# Fitting a minibinder to a YcgL domain

How does a small helical protein cover a greasy patch while accommodating the charges around it? That is the problem posed by YcgL domain-containing protein KDI36_19615, from Gammaproteobacteria, whose strands present nonpolar side chains beside an arginine-rich loop. Every structure and outcome here comes from a model's prediction, with nothing measured by experiment.

Target sequence: MSRILCDVYKSSIKADLYIYVNRAEGLDRVPEALLKQFGSPALALTFELHAERRMAREDPAVVMQNLAAHGYHLQLPPADTWHG

Starting 70-residue binder: SISTLIRKIKKAIKILKYESPDDESQLNFIRYVEDYIRRVERAGSESESYEAQLREFLRILRIFVPEEEQ

Initially, binder F29, I60, I63 and F64 lie against a patch that includes target Y18, A44, L45 and F47. Binder E19, D23 and E56 form salt bridges with target R54, R53 and K10, respectively. Each variant makes changes to the incumbent, the best binder so far.

## Variant 1: E19K+D23F+I63M

Problem: E19K+D23F+I63M: keep or toss, binding-wise?

Solution: Toss; predicted binding worsens greatly. Two binder acids that pair with target R54 and R53 disappear, and methionine replaces the helix 3 isoleucine against target Y18. The model cannot place this variant reliably. Lost charge pairing is a plausible cause, though no change is isolated.

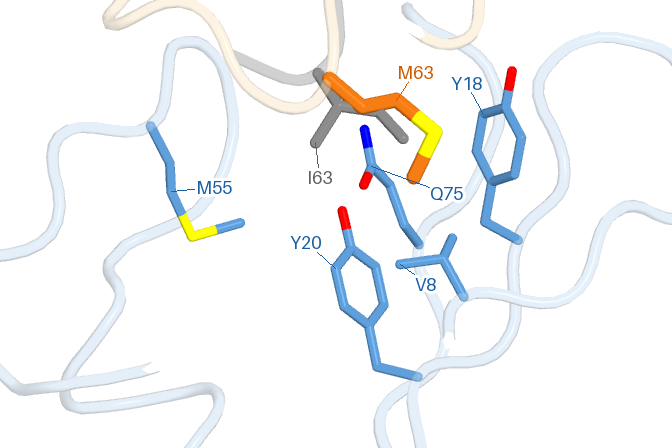
I63M overlaid on the incumbent's pose, with the old side chain gray, the new one orange and target residues, including Y18, Y20 and M55, blue. The close-ups each come from a single predicted structure, whose polar contacts are dashed; only those that persist from model to model count as bonds in the text.

## Variant 2: D22G

Problem: Verdict on D22G?

Solution: Strongly detrimental, the model predicts. Binder D22 sits in a loop with no steady target contact, yet glycine there leaves the docking uncertain. Contacts do not explain this; glycine may loosen the loop that carries binder D23.

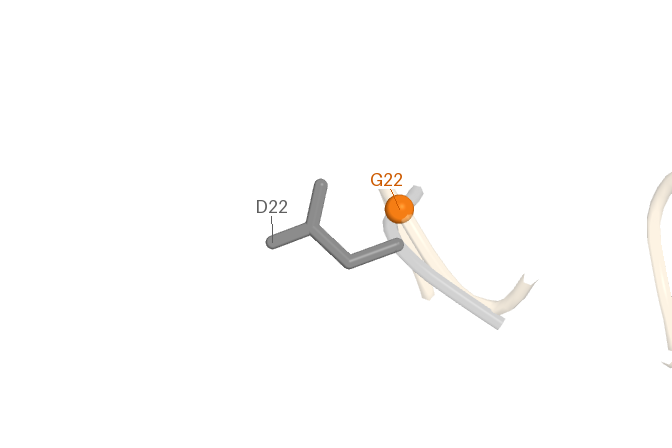
D22G overlaid on the incumbent's pose, with no target residue near enough to draw.

## Variant 3: E19D+E56M+R59M

Problem: Assume E19D+E56M+R59M is introduced. Is binding predicted to drop?

Solution: Yes, it is predicted to drop steeply. The acid facing target R54 shortens, while helix 3 loses both the acid paired with target K10 and the arginine against target A15 and D16. No dependable pose emerges, perhaps because uncharged methionines suit this charged edge poorly.

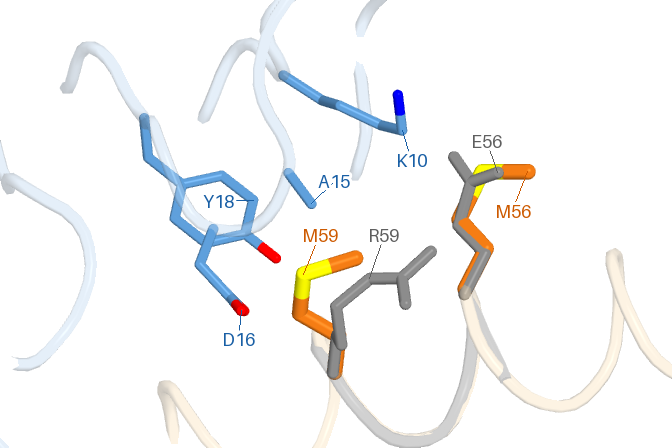
E56M+R59M overlaid on the incumbent's pose near target K10, A15 and D16.

## Variant 4: E19K+D23L+I63N

Problem: Relative to the incumbent, would E19K+D23L+I63N be expected to raise or lower binding?

Solution: Lower it, most likely by a lot. The acids paired with target R54 and R53 are again removed, and polar asparagine replaces the isoleucine against target Y18. Any of these could hurt, and the modelled complex is too uncertain to show new contacts.

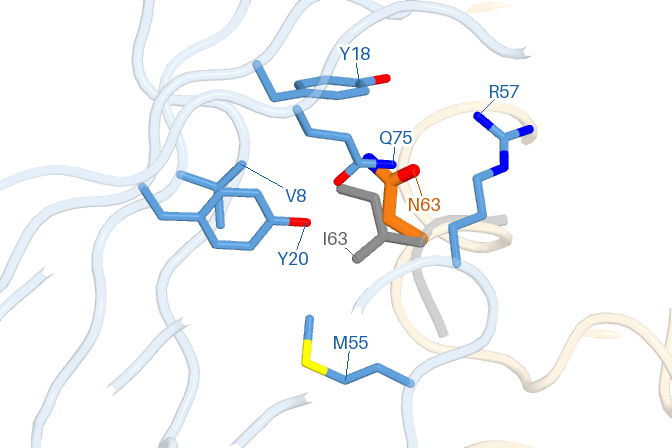
I63N overlaid on the incumbent's pose near target Y18, Y20 and M55.

## Variant 5: D23R

Problem: Is D23R positive, negative or null for affinity?

Solution: Strongly negative, by prediction. From its loop, binder D23 touches target F47 and E48, hydrogen-bonds to the E48 backbone and pairs with target R53. Arginine instead pairs with E48 and brings positive charge near target R3, while binder I63 loses contact with target Y18. One new salt bridge apparently cannot replace everything the aspartate does.

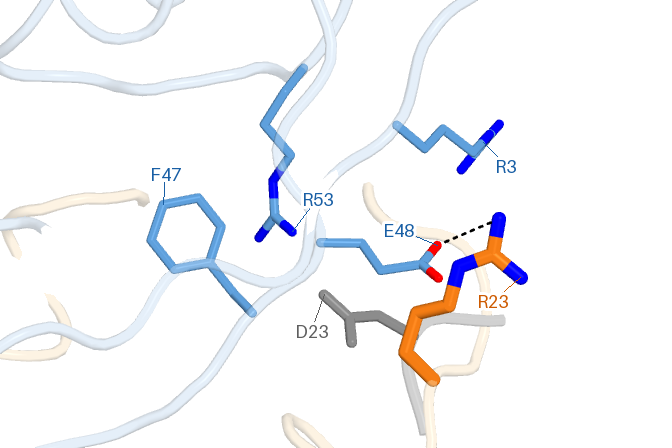
D23R beside target R3, F47, E48 and R53.

## Variant 6: S20Q+E56L+R59H

Problem: S20Q+E56L+R59H: keep or toss?

Solution: Toss; computed binding is far worse. Binder S20, a loop residue hydrogen-bonded to target R53, gives way to longer glutamine. Leucine cannot keep the salt bridge to target K10, and histidine offers target D16 less reach and charge than arginine. These polar losses may explain why no trustworthy pose results.

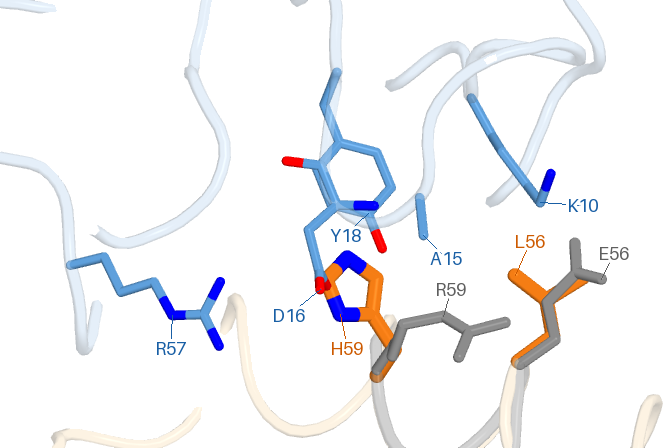
E56L+R59H overlaid on the incumbent's pose near target K10, A15 and D16.

## Variant 7: S25V

Problem: Verdict on S25V?

Solution: Highly detrimental to predicted binding. Serine and valine both rest against target T46, so contacts leave the result unexplained. Valine branches close to the backbone and may sit awkwardly at the start of binder helix 2.

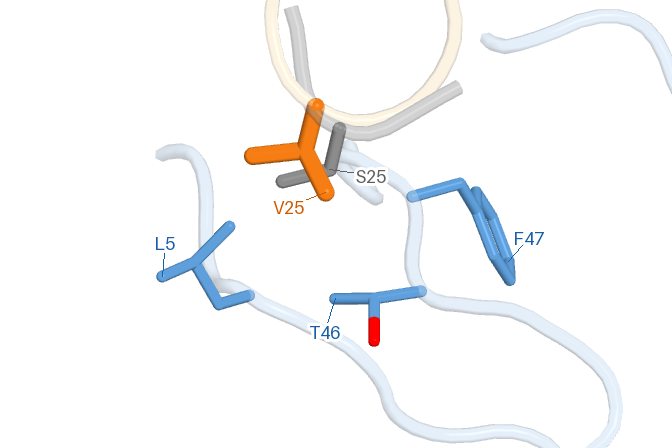
S25V beside target L5, T46 and F47.

## Variant 8: S25P

Problem: Assume S25P is introduced. Is binding predicted to drop?

Solution: No, it is predicted to rise, and this variant becomes the incumbent. Proline keeps serine's contact with target T46 and adds target L5. Since valine fares badly here, greasiness alone seems insufficient. Proline's ring may both fit the surface and steady the first turn of the helix.

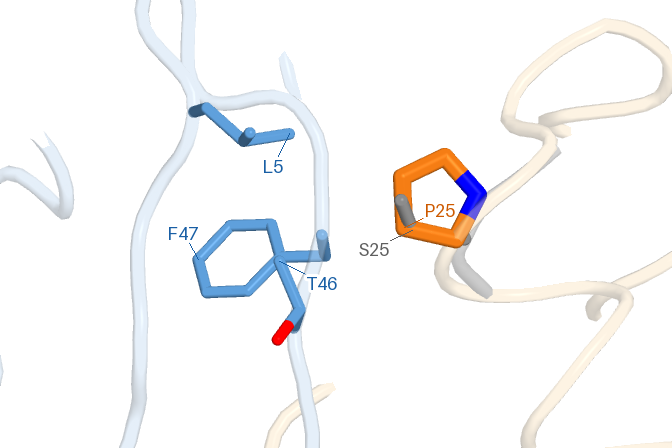
S25P beside target L5, T46 and F47.

## Variant 9: E19I

Problem: Relative to the incumbent, would E19I be expected to raise or lower binding?

Solution: Lower it sharply, most likely. Binder E19, in helix 1, pairs with target R54, which isoleucine only grazes. Binder S20 also loses its hydrogen bond to target R53, and binder R59 its contact with target A15. Removing this acid without compensation seems to loosen the hold on the arginine loop.

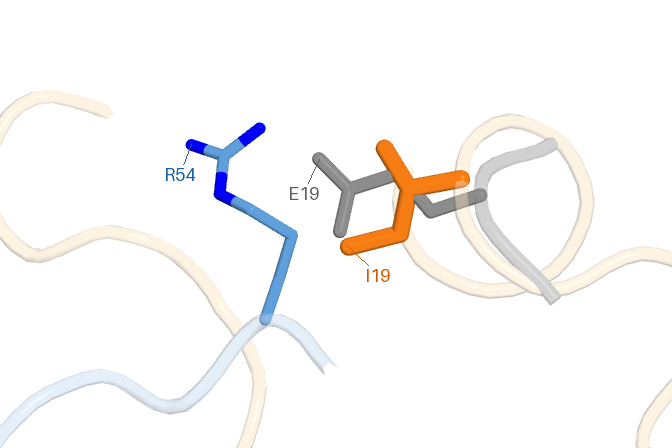
E19I beside target R54.

## Variant 10: Q26F+I60L+I63L

Problem: Is Q26F+I60L+I63L positive, negative or null for affinity?

Solution: Positive, by prediction, so all three changes carry forward. In helix 2, binder F26 trades glutamine's hydrogen bond to target R53 for packing against target F47, keeping its backbone hydrogen bond to target T46. In helix 3, binder L60 reaches target Y18, A44 and L45, where the incumbent's isoleucine meets only A44. Binder L63 preserves the Y18 contact and a backbone hydrogen bond to target A56.

Fuller coverage of the nonpolar patch plausibly outweighs two lost contacts, binder R59 with target A15 and binder F64 with target R53. The credit belongs to the set.

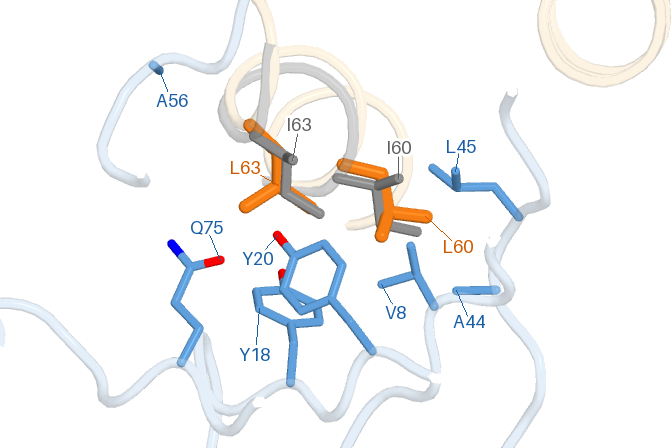
I60L+I63L beside target Y18, A44, L45 and A56.

## Variant 11: D23M+L60F+E67P

Problem: D23M+L60F+E67P: keep or toss?

Solution: Toss; predicted binding worsens greatly. Binder D23 and E67, both in loops, give up the charges that pair with target R53 and R57. Phenylalanine may also crowd the space leucine fills by target Y18, A44 and L45, but the model finds no convincing arrangement to inspect.

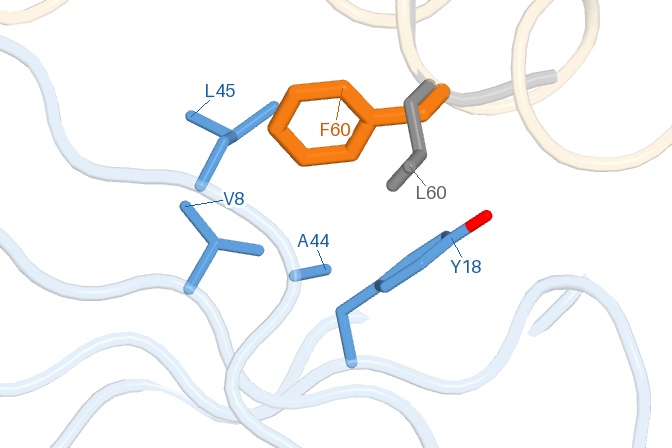
L60F overlaid on the incumbent's pose near target Y18, A44 and L45.

## Variant 12: E19L+S20D+E56D

Problem: Verdict on E19L+S20D+E56D?

Solution: Beneficial, the model predicts, making this the new incumbent. Binder L19 lies against target R54 in place of a salt bridge. Next door, binder D20 pairs with both target R53 and R54, where serine only hydrogen-bonds to R53. Binder D56 forms a salt bridge with target K10, which the previous incumbent's glutamate merely touches. Binder P25 gains contact with target E48, and binder F64 regains target R53.

Compare E19I: here a neighboring acid may take over the charge pairing, although no variant separates these three changes.

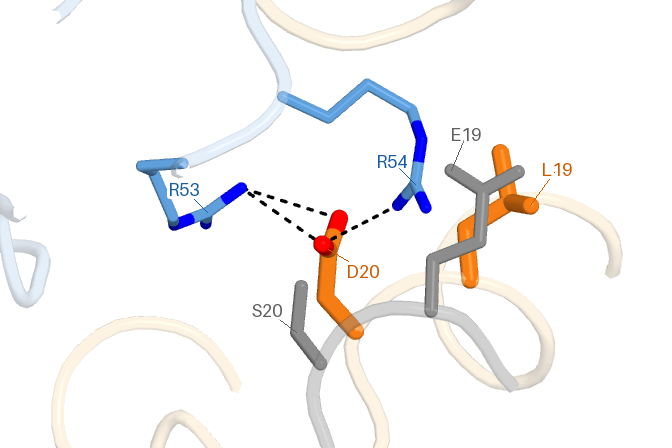
E19L+S20D beside target R53 and R54.

## Variant 13: D23Y+F64Y+V65I

Problem: Assume D23Y+F64Y+V65I is introduced. Is binding predicted to drop?

Solution: Yes, a large drop is predicted. Binder D23 again loses the charge it offers target R53. Binder F64, nestled among target L45, F47, R53 and M55, acquires a hydroxyl that may be costly to bury. Binder V65, in a loop, only brushes target A56 beforehand. Where the new side chains settle is unresolved.

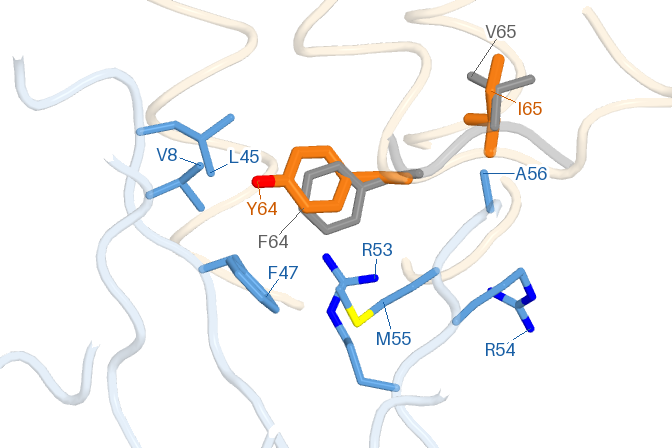
F64Y+V65I overlaid on the incumbent's pose near target L45, F47, M55 and A56.

## Variant 14: I30V

Problem: Would I30V be expected to raise or lower binding relative to the incumbent?

Solution: Neither; predicted binding is about the same, and the incumbent stays. Neither side chain at this helix 2 position touches the target steadily, so trimming a methyl group seems to matter little.

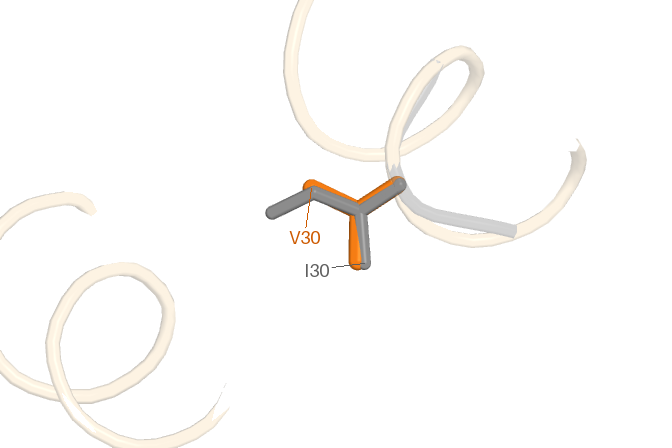
I30V, with no target residue near enough to draw.

## Variant 15: F29I

Problem: Is F29I positive, negative or null for affinity?

Solution: Strongly negative, by prediction. Both side chains reach target L45 from helix 2, but binder D20 stops packing against target R53. The contacts explain little; the broad aromatic ring may brace the interface in a way that smaller isoleucine cannot.

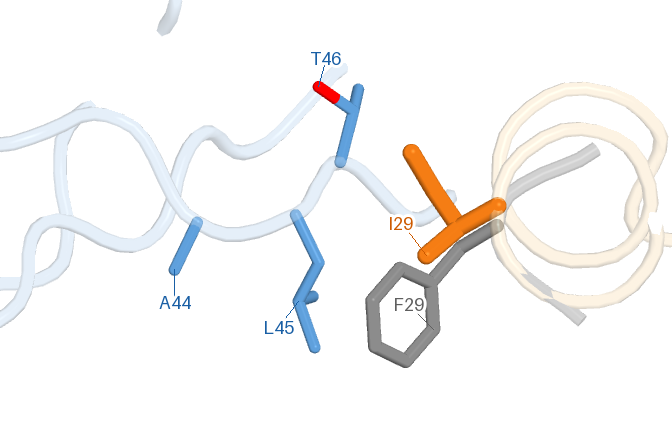
F29I beside target A44, L45 and T46.

## Variant 16: F64P

Problem: F64P: keep or toss?

Solution: Toss; computed binding is far worse, with no reliable docking. Proline removes the ring that meets target L45, F47, R53 and M55. Lacking a backbone NH, it probably also disrupts the end of binder helix 3, a cost it largely escapes at the start of helix 2.

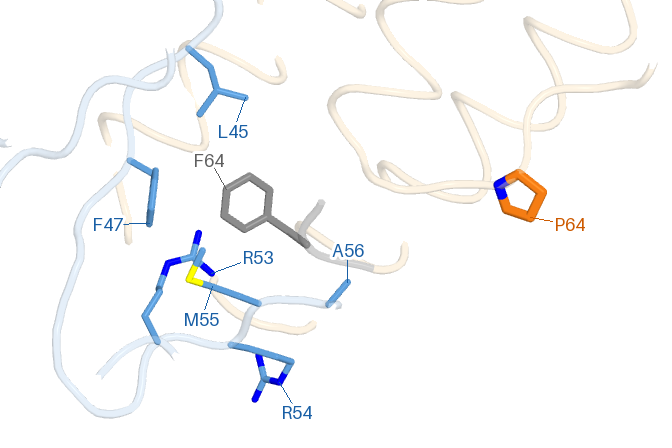
F64P overlaid on the incumbent's pose near target L45, F47, R53 and M55.

## Variant 17: P25R+L60I+L63V

Problem: Verdict on P25R+L60I+L63V?

Solution: Severely detrimental to predicted binding. Flexible, charged arginine replaces the proline against target L5, T46 and E48. Both leucines touching target Y18 become residues that branch nearer the backbone. Poorer fit is a reasonable guess, though the binder's placement is uncertain.

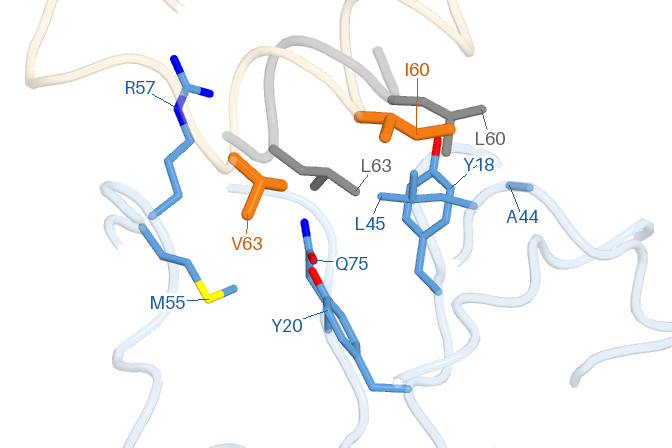
L60I+L63V near target Y18, A44 and L45.

## Variant 18: D20N+F26Q+L63G

Problem: Assume D20N+F26Q+L63G is introduced. Is binding predicted to drop?

Solution: Yes, it is predicted to drop heavily. The binder loses a charge paired with target R53 and R54, a ring against target F47 and a side chain against target Y18. Glycine may also fray helix 3. No credible pose remains, and any of the three could be responsible.

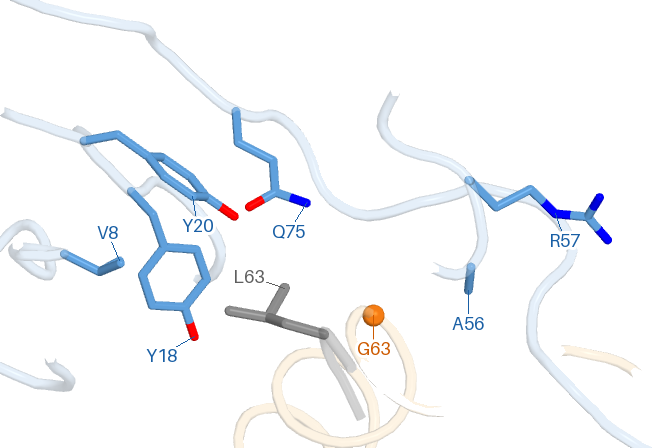
L63G near target Y18, Y20 and A56.

## The resulting design

The best design overall is variant 12, carrying E19L+S20D+P25 together with its other inherited and new changes: in full, E19L+S20D+S25P+Q26F+E56D+I60L+I63L. It is predicted to bind far better than the starting design, with a confidently modelled interface.

Final sequence: SISTLIRKIKKAIKILKYLDPDDEPFLNFIRYVEDYIRRVERAGSESESYEAQLRDFLRLLRLFVPEEEQ

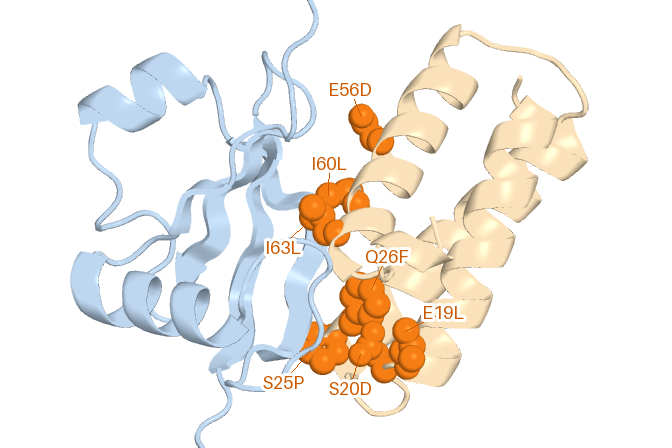
The final complex, with the target pale blue, the binder pale orange and side chains that differ from the start as orange spheres.

## What this target wants

The predictions favor a nonpolar center of well-matched shapes. Binder F26, F29 and F64 cover target L45 and F47, binder L60 and L63 meet target Y18, and binder P25 fits against target L5 and T46. Backbone hydrogen bonds tie binder positions 26 and 63 to target T46 and A56.

Around that center, they favor complementary charges: binder D20 and D23 for target R53, D20 also for target R54, binder D56 for target K10, and binder R59 for target D16. A nonpolar residue at binder position 19 fares well only in the variant that also supplies an acid at 20.

They disfavor reversing the charge of binder D23, replacing F29 with isoleucine, and placing glycine at 22, valine at 25 or proline at 64. Preferences at binder positions 20, 26, 56, 59, 60 and 63 are less certain, because those positions change only in groups.